Interviewer: The target is the ribonuclease toxin immunity protein CdiI, from Gammaproteobacteria.

Its sequence is: MNELFGQPYNEADPCWVVMCYMDIMYSDGRFIRAIECIVNRWGYSTDGAYCNFPDENSPFDEEHFEGVEFSYGYPPKDEDTIVVSEAVCSKFIRLACEKYLQRHPGTIKGTVLFSLL

The starting nanobody is: ELQLVESGGGLVQAGGSLTVSCAASGRSIANQPAAWSRQAPGKERELVAGISASGYLRYADTVKGRFTISRDNAKNTLYLQMNSLKPEDTAMYYCAAHLPNPDNPVVYEWYWGQGTQVTVSG

The predicted pose of the binder on its target:
């Protein structure tokens, strides 16, 4: 109910971290803001749920990657972190937004979300 | 606008010491993540030392025990004390600070200075 994809996640699917991220943003009332940031290639993170874009301008090598990084944890561990291609990220954004719009038809937030796609 | 200006570089003998400074102006770097990196000719830029918002320190293995990063929040300045210098420490040294984007403050970006040359003769 407070989840777009919903637990339990299939942990054999490494993209479970992406679904977990989207569900946390939704349940926390942050989904629209998170999508806005991600489509603008800005990361958006909360305590325990992270979405980071690469930053070749960073002094730290761990920020020099290709794709979009999602992680979960306090702090995140390697097994709870995935880097997906931008194409895969876009597919999950589209899926999450479709689920959101099904639950919130005709809302101002839904209209804003549709305009970002 | 943020400006980061490094200074204090120069020529020093192997085994010597040098302090480089990074003066920030236009915006505060107090209690923000900051770092020193260096780039030697023909090499990629590498992290030398970092300091987190809360003050945790991180050093490259090649400088650990010889270099000390610090900052003075009141002076808006980042420091790197370099001791027991070696010829392989010869590089352009750059400071960086991680600050909110003025147009979208939830987004942080790294801002870089122009660098100061440190040359260690052996």
């Amino acid at each position: 109910m407070n989840e777009l994809f919903g637990q339990p996640y299939n942990e054999a699917d490494p993209c479970w971290v992406v679904m977990c991220y989207m569900d946390i943003m939704y349940s926390d009332g942050r989904f629209i803001r998170a999508i806005e940031c991600i489509v603008n290639r800005w990361g958006y993170s909360t305590d325990g749920a992270y979405c980071n874009f690469p930053d070749e301008n960073s002094p730290f090598d761990e920020e020099h990657f290709e794709g979009v990084e999602f992680s979960y944890g306090y702090p995140p561990k390697d097994e709870d972190t995935i880097v997906v291609s931008e194409a895969v990220c876009s597919k999950f954004i589209r899926l999450a937004c479709e689920k959101y719009l099904q639950r919130h038809p005709g809302t101002i937030k839904g209209t804003v979300l549709f305009s970002l796609l | 606008e943020l400006q980061l200006v490094e200074s204090g570089g120069g020529l020093v003998q192997a085994g010597g010491s040098l302090t480089v400074s990074c003066a920030a102006s236009g915006r505060s770097i107090a209690n923000q993540p900051a770092a020193w990196s260096r780039q030697a000719p023909g090499k990629e830029r590498e992290l030398v030392a970092g300091i987190s918002a809360s003050g945790y320190l991180r050093y490259a293995d090649t400088v650990k025990g010889r270099f000390t990063i610090s900052r003075d929040n009141a002076k808006n300045t980042l420091y790197l004390q370099m001791n027991s210098l070696k010829p392989e420490d010869t590089a352009m040294y750059y400071c960086a600070a991680h600050l909110p984007n003025p147009d979208n403050p939830v987004v942080y970006e790294w801002y870089w200075g122009q660098g100061t040359q440190v040359t260690v003769s052996g």

Designer: Every structure and binding outcome here is a computed prediction, not a measurement.

Interviewer: Numbering straight along each chain, is R58L, in the binder's CDR2, favourable or unfavourable for binding?

Designer: Unfavourable, by prediction, so the starting design remains the current lead. The binder's R58 rests against the target's F60 and forms a salt bridge with its E62. Leucine cannot make that bridge, which may explain the loss, though the variant has no reliable pose to inspect.

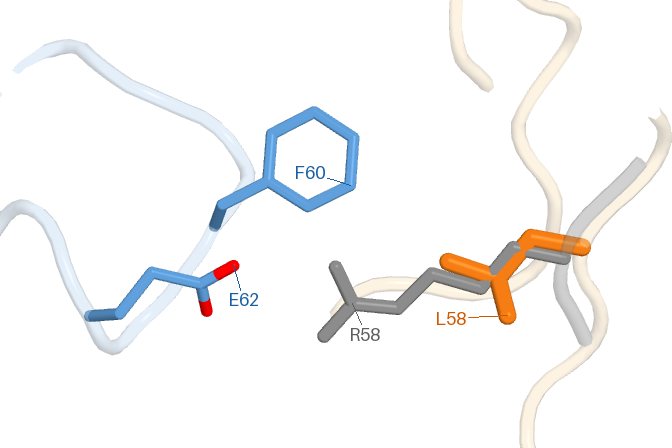
R58L beside target F60 and E62, with the old side chain gray, the new one orange and target residues blue. In every panel, a dashed line is a polar contact in that particular model; a bond that most other predictions lack is treated as absent in the text.

Interviewer: Would N104I, in CDR3, be a step backward for this binder?

Designer: No, a predicted step forward, and it becomes the current lead. Asparagine hydrogen-bonds to target R33 and touches target W42. Isoleucine gives up the hydrogen bond but stays against W42. A nonpolar partner for that large aromatic ring seems to be worth more than the polar link.

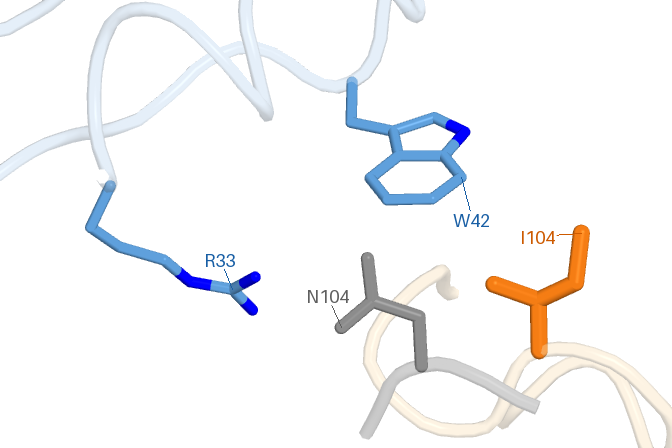
N104I with target R33 and W42.

Interviewer: Does V107T, also in CDR3, give better affinity than the current lead has?

Designer: No, predicted affinity is about equal, and valine stays. Both residues lie against target W42. Threonine has nearly the shape of valine, with a hydroxyl in place of a methyl, so it plausibly fills the same space.

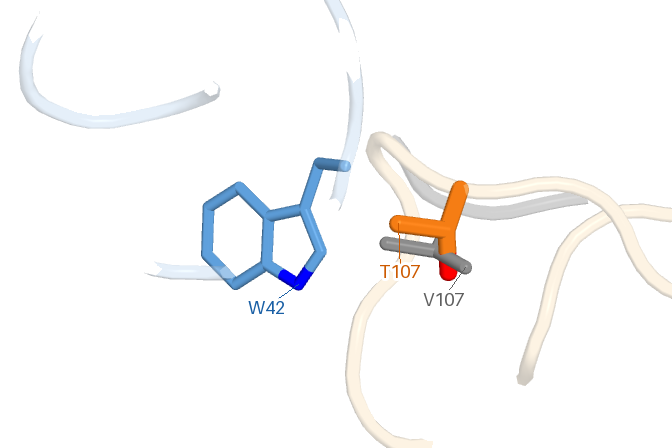
V107T next to target W42.

Interviewer: Will the target be bound less tightly after V107I?

Designer: No, about as tightly in the model, so the lead is unchanged. Isoleucine keeps the contact with target W42. It adds a carbon but branches next to the backbone, as valine does, and the extra bulk brings no evident benefit.

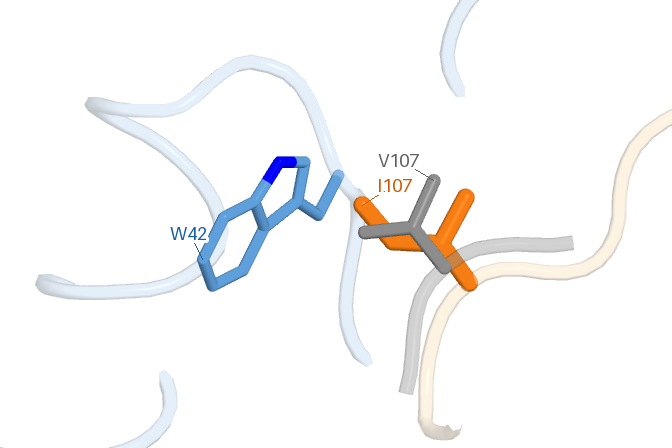
V107I alongside target W42.

Interviewer: Good or bad for binding: R58M, in CDR2?

Designer: Bad, with a large predicted loss, so arginine stays. Methionine is long and flexible and might in principle cover target F60, but it has no charge to pair with target E62. The missing salt bridge is again a suspect, although the model cannot place this variant with confidence.

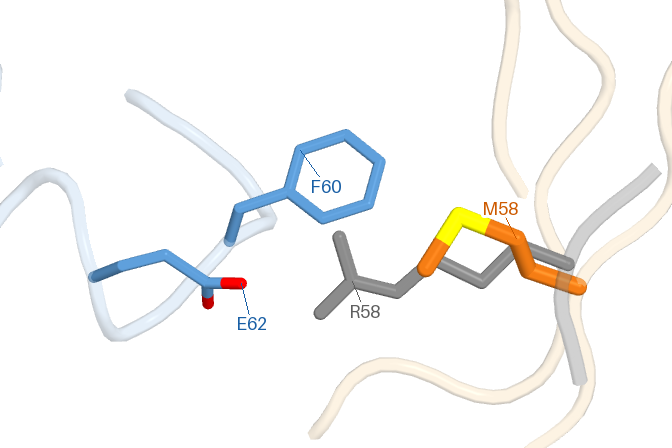
R58M with target F60 and E62.

Interviewer: Is the V107L variant likely to gain or lose affinity?

Designer: It is predicted to gain, and V107L joins N104I in the current lead. Leucine meets target W42, as valine, threonine and isoleucine do, so the contacts alone don't explain the gain. Of these, only leucine branches farther from the backbone, which may let it fit the ring better.

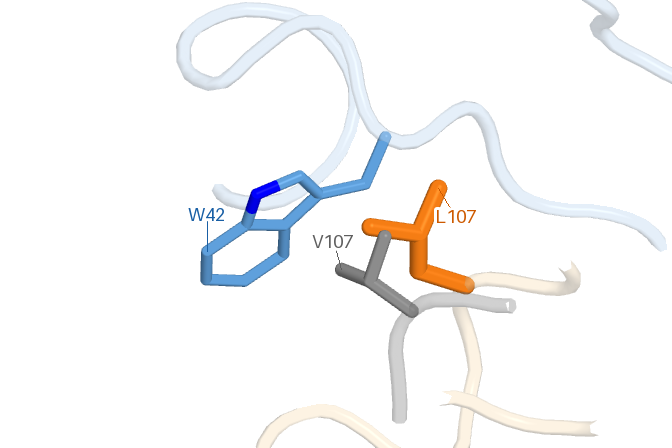
V107L beside target W42.

Interviewer: Is G50F, in CDR2, favourable or unfavourable?

Designer: Strongly unfavourable in the prediction, and it is dropped. Glycine only grazes target F60. Phenylalanine sits against it, but the binder's R58 loses its own contact with F60. The new ring probably crowds an existing arrangement, so an added contact has to be weighed against what it displaces.

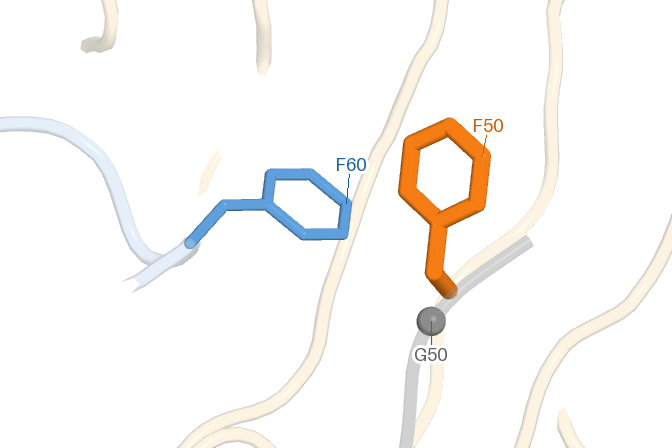
G50F near target F60.

Interviewer: Would V106W, in CDR3, be a step backward?

Designer: Yes, modelled binding worsens, so valine stays. In the current lead it nestles against target W42 and Y44. Tryptophan keeps W42 and reaches the target's R33 and C37, but leaves Y44. The new contacts apparently don't make up for that shift.

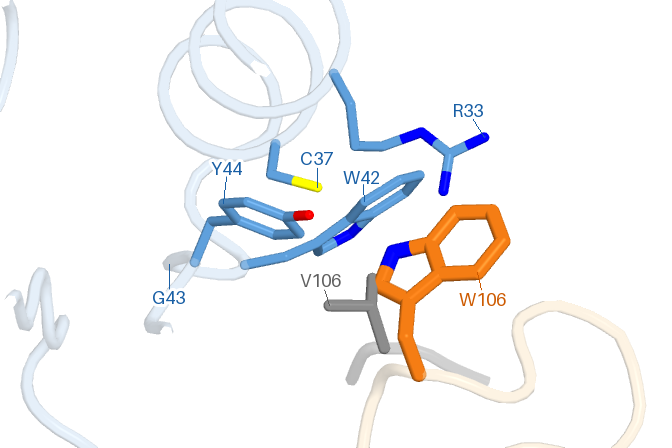
V106W among target R33, C37, W42 and Y44.

Interviewer: Does V106I improve on the current lead's affinity?

Designer: No, computed affinity is about the same, and the change is not kept. Isoleucine touches target W42 and Y44 just as valine does. A slightly larger aliphatic side chain appears to suit these aromatic neighbours equally well.

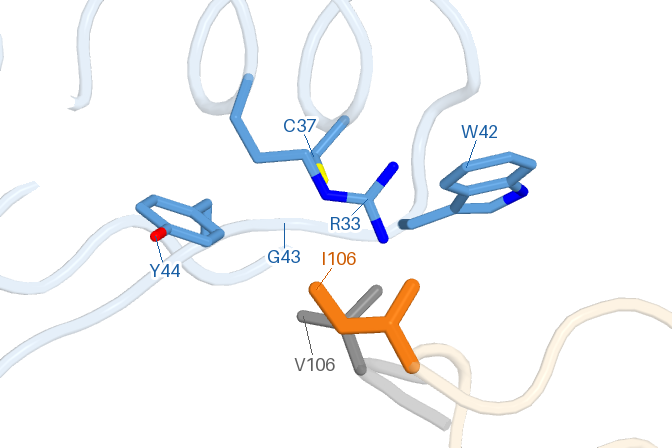
V106I with target R33, C37, W42 and Y44.

Interviewer: Will the target be held less tightly after W110V, in CDR3?

Designer: Yes, far less tightly by prediction, so tryptophan stays. It lies across target S58, P59 and F60, hydrogen-bonds to S58, and makes a backbone hydrogen bond to target N57. Valine is probably too small to cover that stretch of loop, though its own contacts are uncertain because no dependable pose emerges.

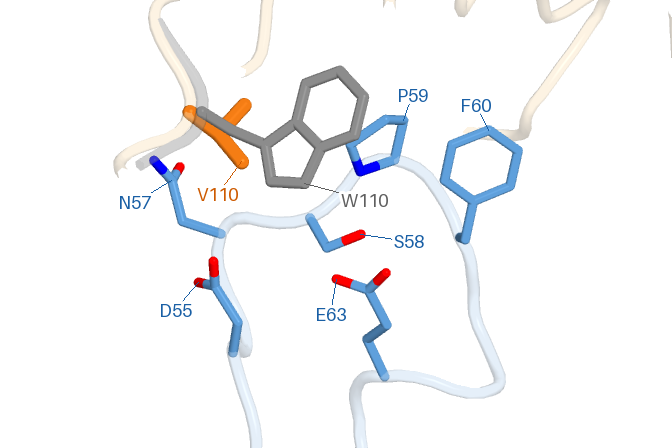
W110V laid onto the earlier design's pose, with target N57, S58, P59 and F60.

Interviewer: Is A30S, in CDR1, good or bad for binding?

Designer: Neither, according to the model, and the lead keeps alanine. Neither residue makes a lasting contact with the target, so the added hydroxyl presumably has nothing there to engage or disturb.

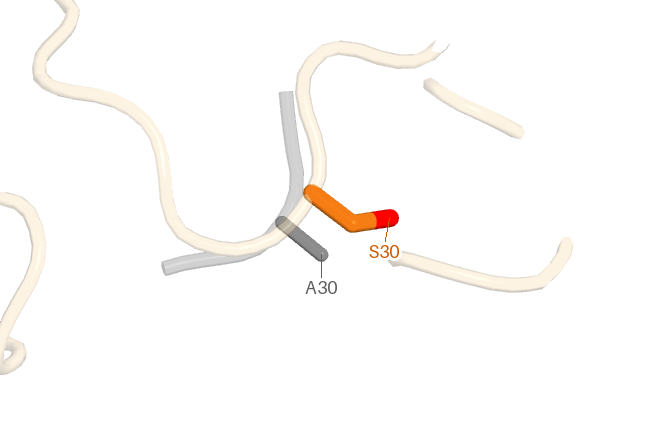
A30S, with no target residue close enough to be drawn.

Interviewer: Would you expect the I104R variant, in CDR3, to gain or lose affinity?

Designer: It is expected to lose affinity, so isoleucine stays. Arginine still touches target W42, so no lost partner accounts for the result. With both asparagine and arginine behind isoleucine, I infer that this spot prefers a nonpolar side chain to a polar or charged one.

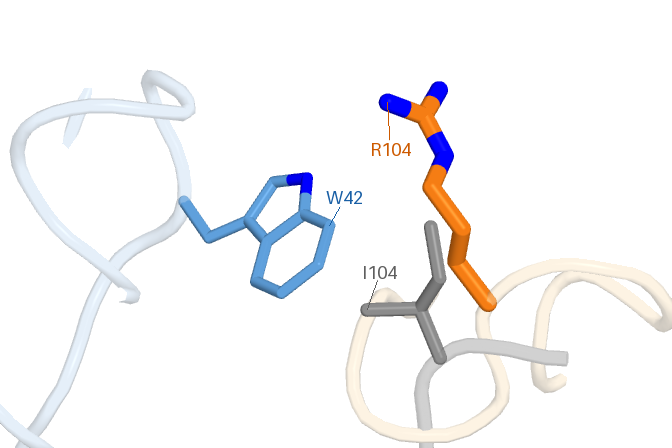
I104R next to target W42.

Interviewer: Does V106Y come out favourable or unfavourable?

Designer: Neither; it looks neutral in the prediction, and valine remains. Tyrosine leaves target W42 but keeps Y44, touches the target's R33 and C37, and hydrogen-bonds to R33. A large ring can evidently fit here. Retaining Y44, or adding that hydrogen bond, may be what separates it from tryptophan.

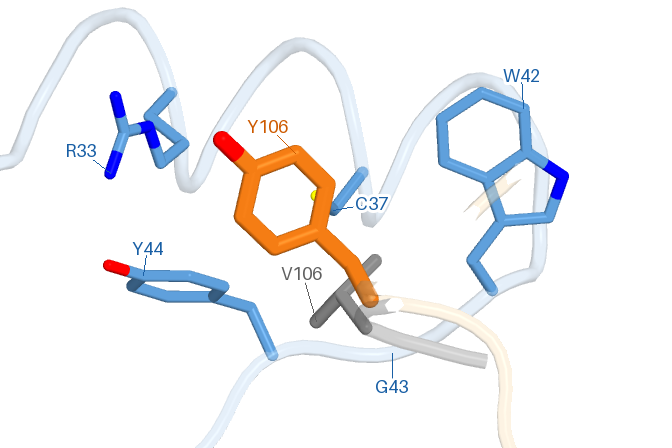
V106Y beside target R33, C37, W42 and Y44.

Interviewer: Would V106S set the binder back?

Designer: Yes, predicted binding worsens sharply, and the change is discarded. Serine hydrogen-bonds to target R33 but loses valine's contacts with target W42 and Y44. As at binder position 104, a hydrogen bond to R33 seems a poor substitute for nonpolar surface against the aromatic patch.

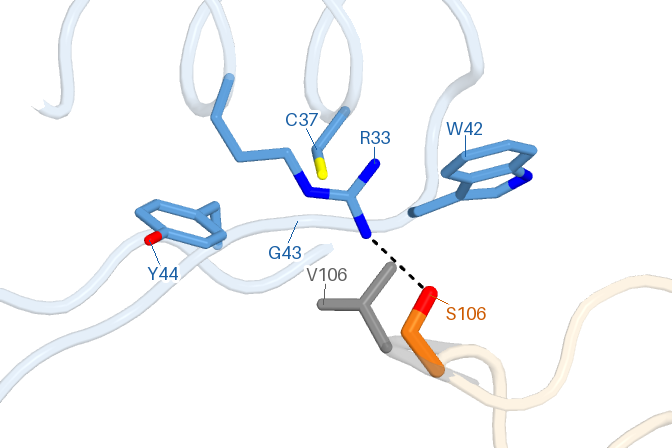
V106S among target R33, C37, W42 and Y44.

Interviewer: Does W110Q, in CDR3, give better affinity than the current lead?

Designer: No, much poorer predicted affinity, so W110 is retained. Glutamine can form hydrogen bonds, but it lacks the broad face that tryptophan lays over target S58, P59 and F60. That shortcoming, shared with valine, is a plausible cause, though this variant's placement is too uncertain to confirm it.

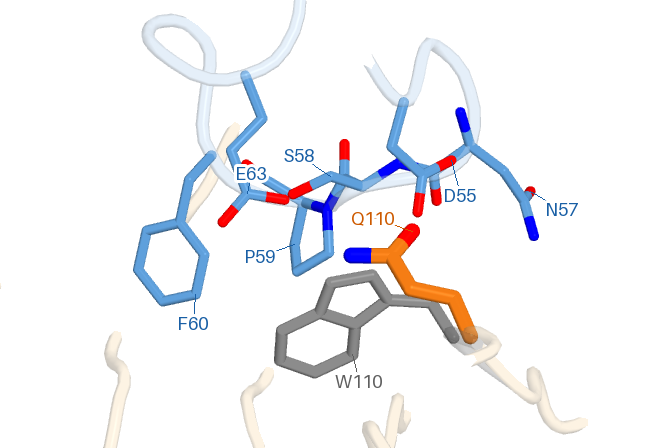
W110Q laid onto the earlier design's pose, beside target N57, S58, P59 and F60.

Interviewer: Will binding be looser after R58K, in CDR2?

Designer: No, it is modelled as about equally tight, and the lead keeps arginine. Lysine preserves both the contact with target F60 and the salt bridge to target E62. Set against leucine and methionine, this suggests that a positive charge on a long side chain is what matters.

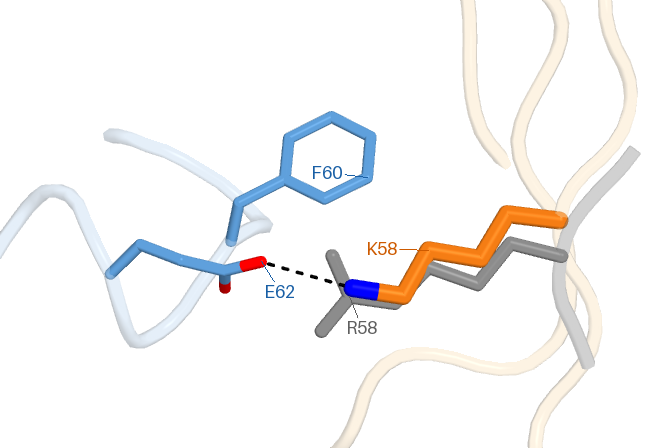
R58K alongside target F60 and E62.

Interviewer: Good or bad for binding: A35M, in CDR1?

Designer: Bad, by a wide predicted margin, so alanine stays. Its methyl group sits against target P59, a proline that the binder's W110 and W112 also touch. There may be no room for methionine, but the variant gives no trustworthy pose in which to check for a clash.

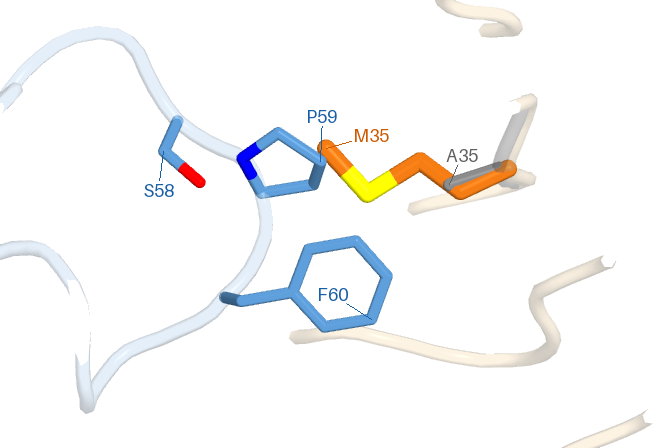
A35M laid onto the earlier design's pose, with target S58, P59 and F60.

Interviewer: Is the P33E variant, also in CDR1, likely to gain or lose affinity?

Designer: Likely to gain, the prediction says, and P33E enters the current lead. Proline has no persistent contact with the target, and glutamate only brushes target F60, which hardly explains the improvement. Replacing proline might let the binder's loop settle differently, but that is conjecture.

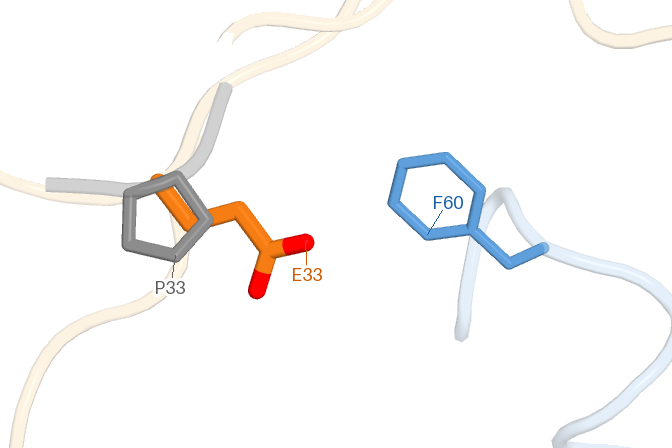
P33E near target F60.

Interviewer: Is W110F, in CDR3, favourable or unfavourable?

Designer: Neither; it is predicted to be neutral, and tryptophan stays. Phenylalanine keeps the backbone hydrogen bond to target N57 and still covers target S58, P59 and F60, while losing the hydrogen bond to S58 and the snug fit against N57. Meanwhile the binder's E33 settles against F60 and comes near the like-charged target E63, effects that may offset each other. Given the valine and glutamine variants, an aromatic ring looks like the main requirement.

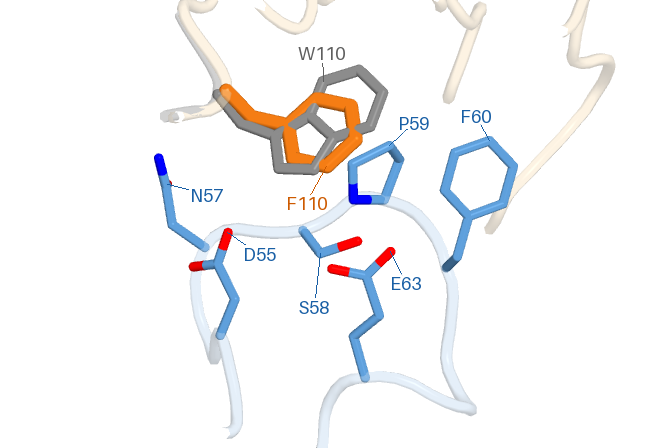
W110F with target N57, S58, P59, F60 and E63.

Interviewer: Which design is best overall?

Designer: The one carrying P33E, N104I and V107L. It is predicted to bind far better than the start, with moderate confidence in its modelled interface.

Its sequence is: ELQLVESGGGLVQAGGSLTVSCAASGRSIANQEAAWSRQAPGKERELVAGISASGYLRYADTVKGRFTISRDNAKNTLYLQMNSLKPEDTAMYYCAAHLPNPDIPVLYEWYWGQGTQVTVSG

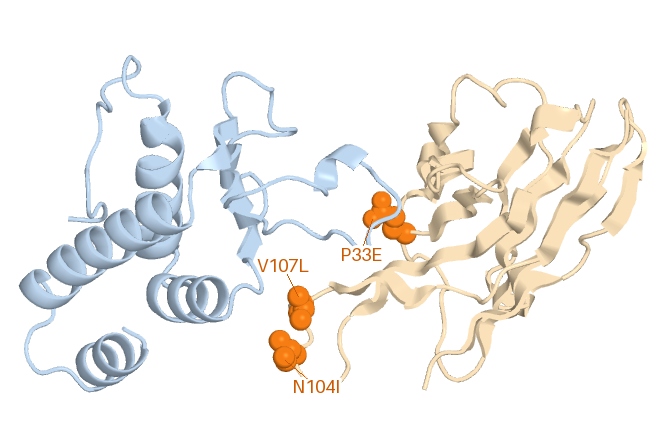
The whole final complex, with the target pale blue, the binder pale orange and the side chains that differ from the start as orange spheres.

Interviewer: What does this target want from a binder?

Designer: The predictions favour covering two areas. One is the target's loop from N57 to F60, with E62 in the adjoining helix. It calls for an aromatic ring at binder position 110, either tryptophan or phenylalanine, and arginine or lysine at 58 to touch F60 and pair with E62. Small residues, alanine at 35 and glycine at 50, appear to leave the loop room. The binder's framework contributes too: R45 hydrogen-bonds to the backbone of target S58, L47 meets target F60, and W112 engages target N57 and P59, although no variant tests those framework positions.

The other area surrounds target W42, where the predictions favour nonpolar side chains: isoleucine at binder position 104, leucine at 107, and valine or isoleucine at 106, with tyrosine tolerated there. The neutral changes at 106 keep contact with target Y44, though V106 in the final model touches only W42. Glutamate is preferred to proline at binder position 33, for reasons that remain unclear.

The predictions argue against removing the charge at 58, removing the ring at 110, adding bulk at 35 or 50, placing arginine at 104 or tryptophan at 106, and giving up nonpolar contact merely to gain a hydrogen bond to target R33.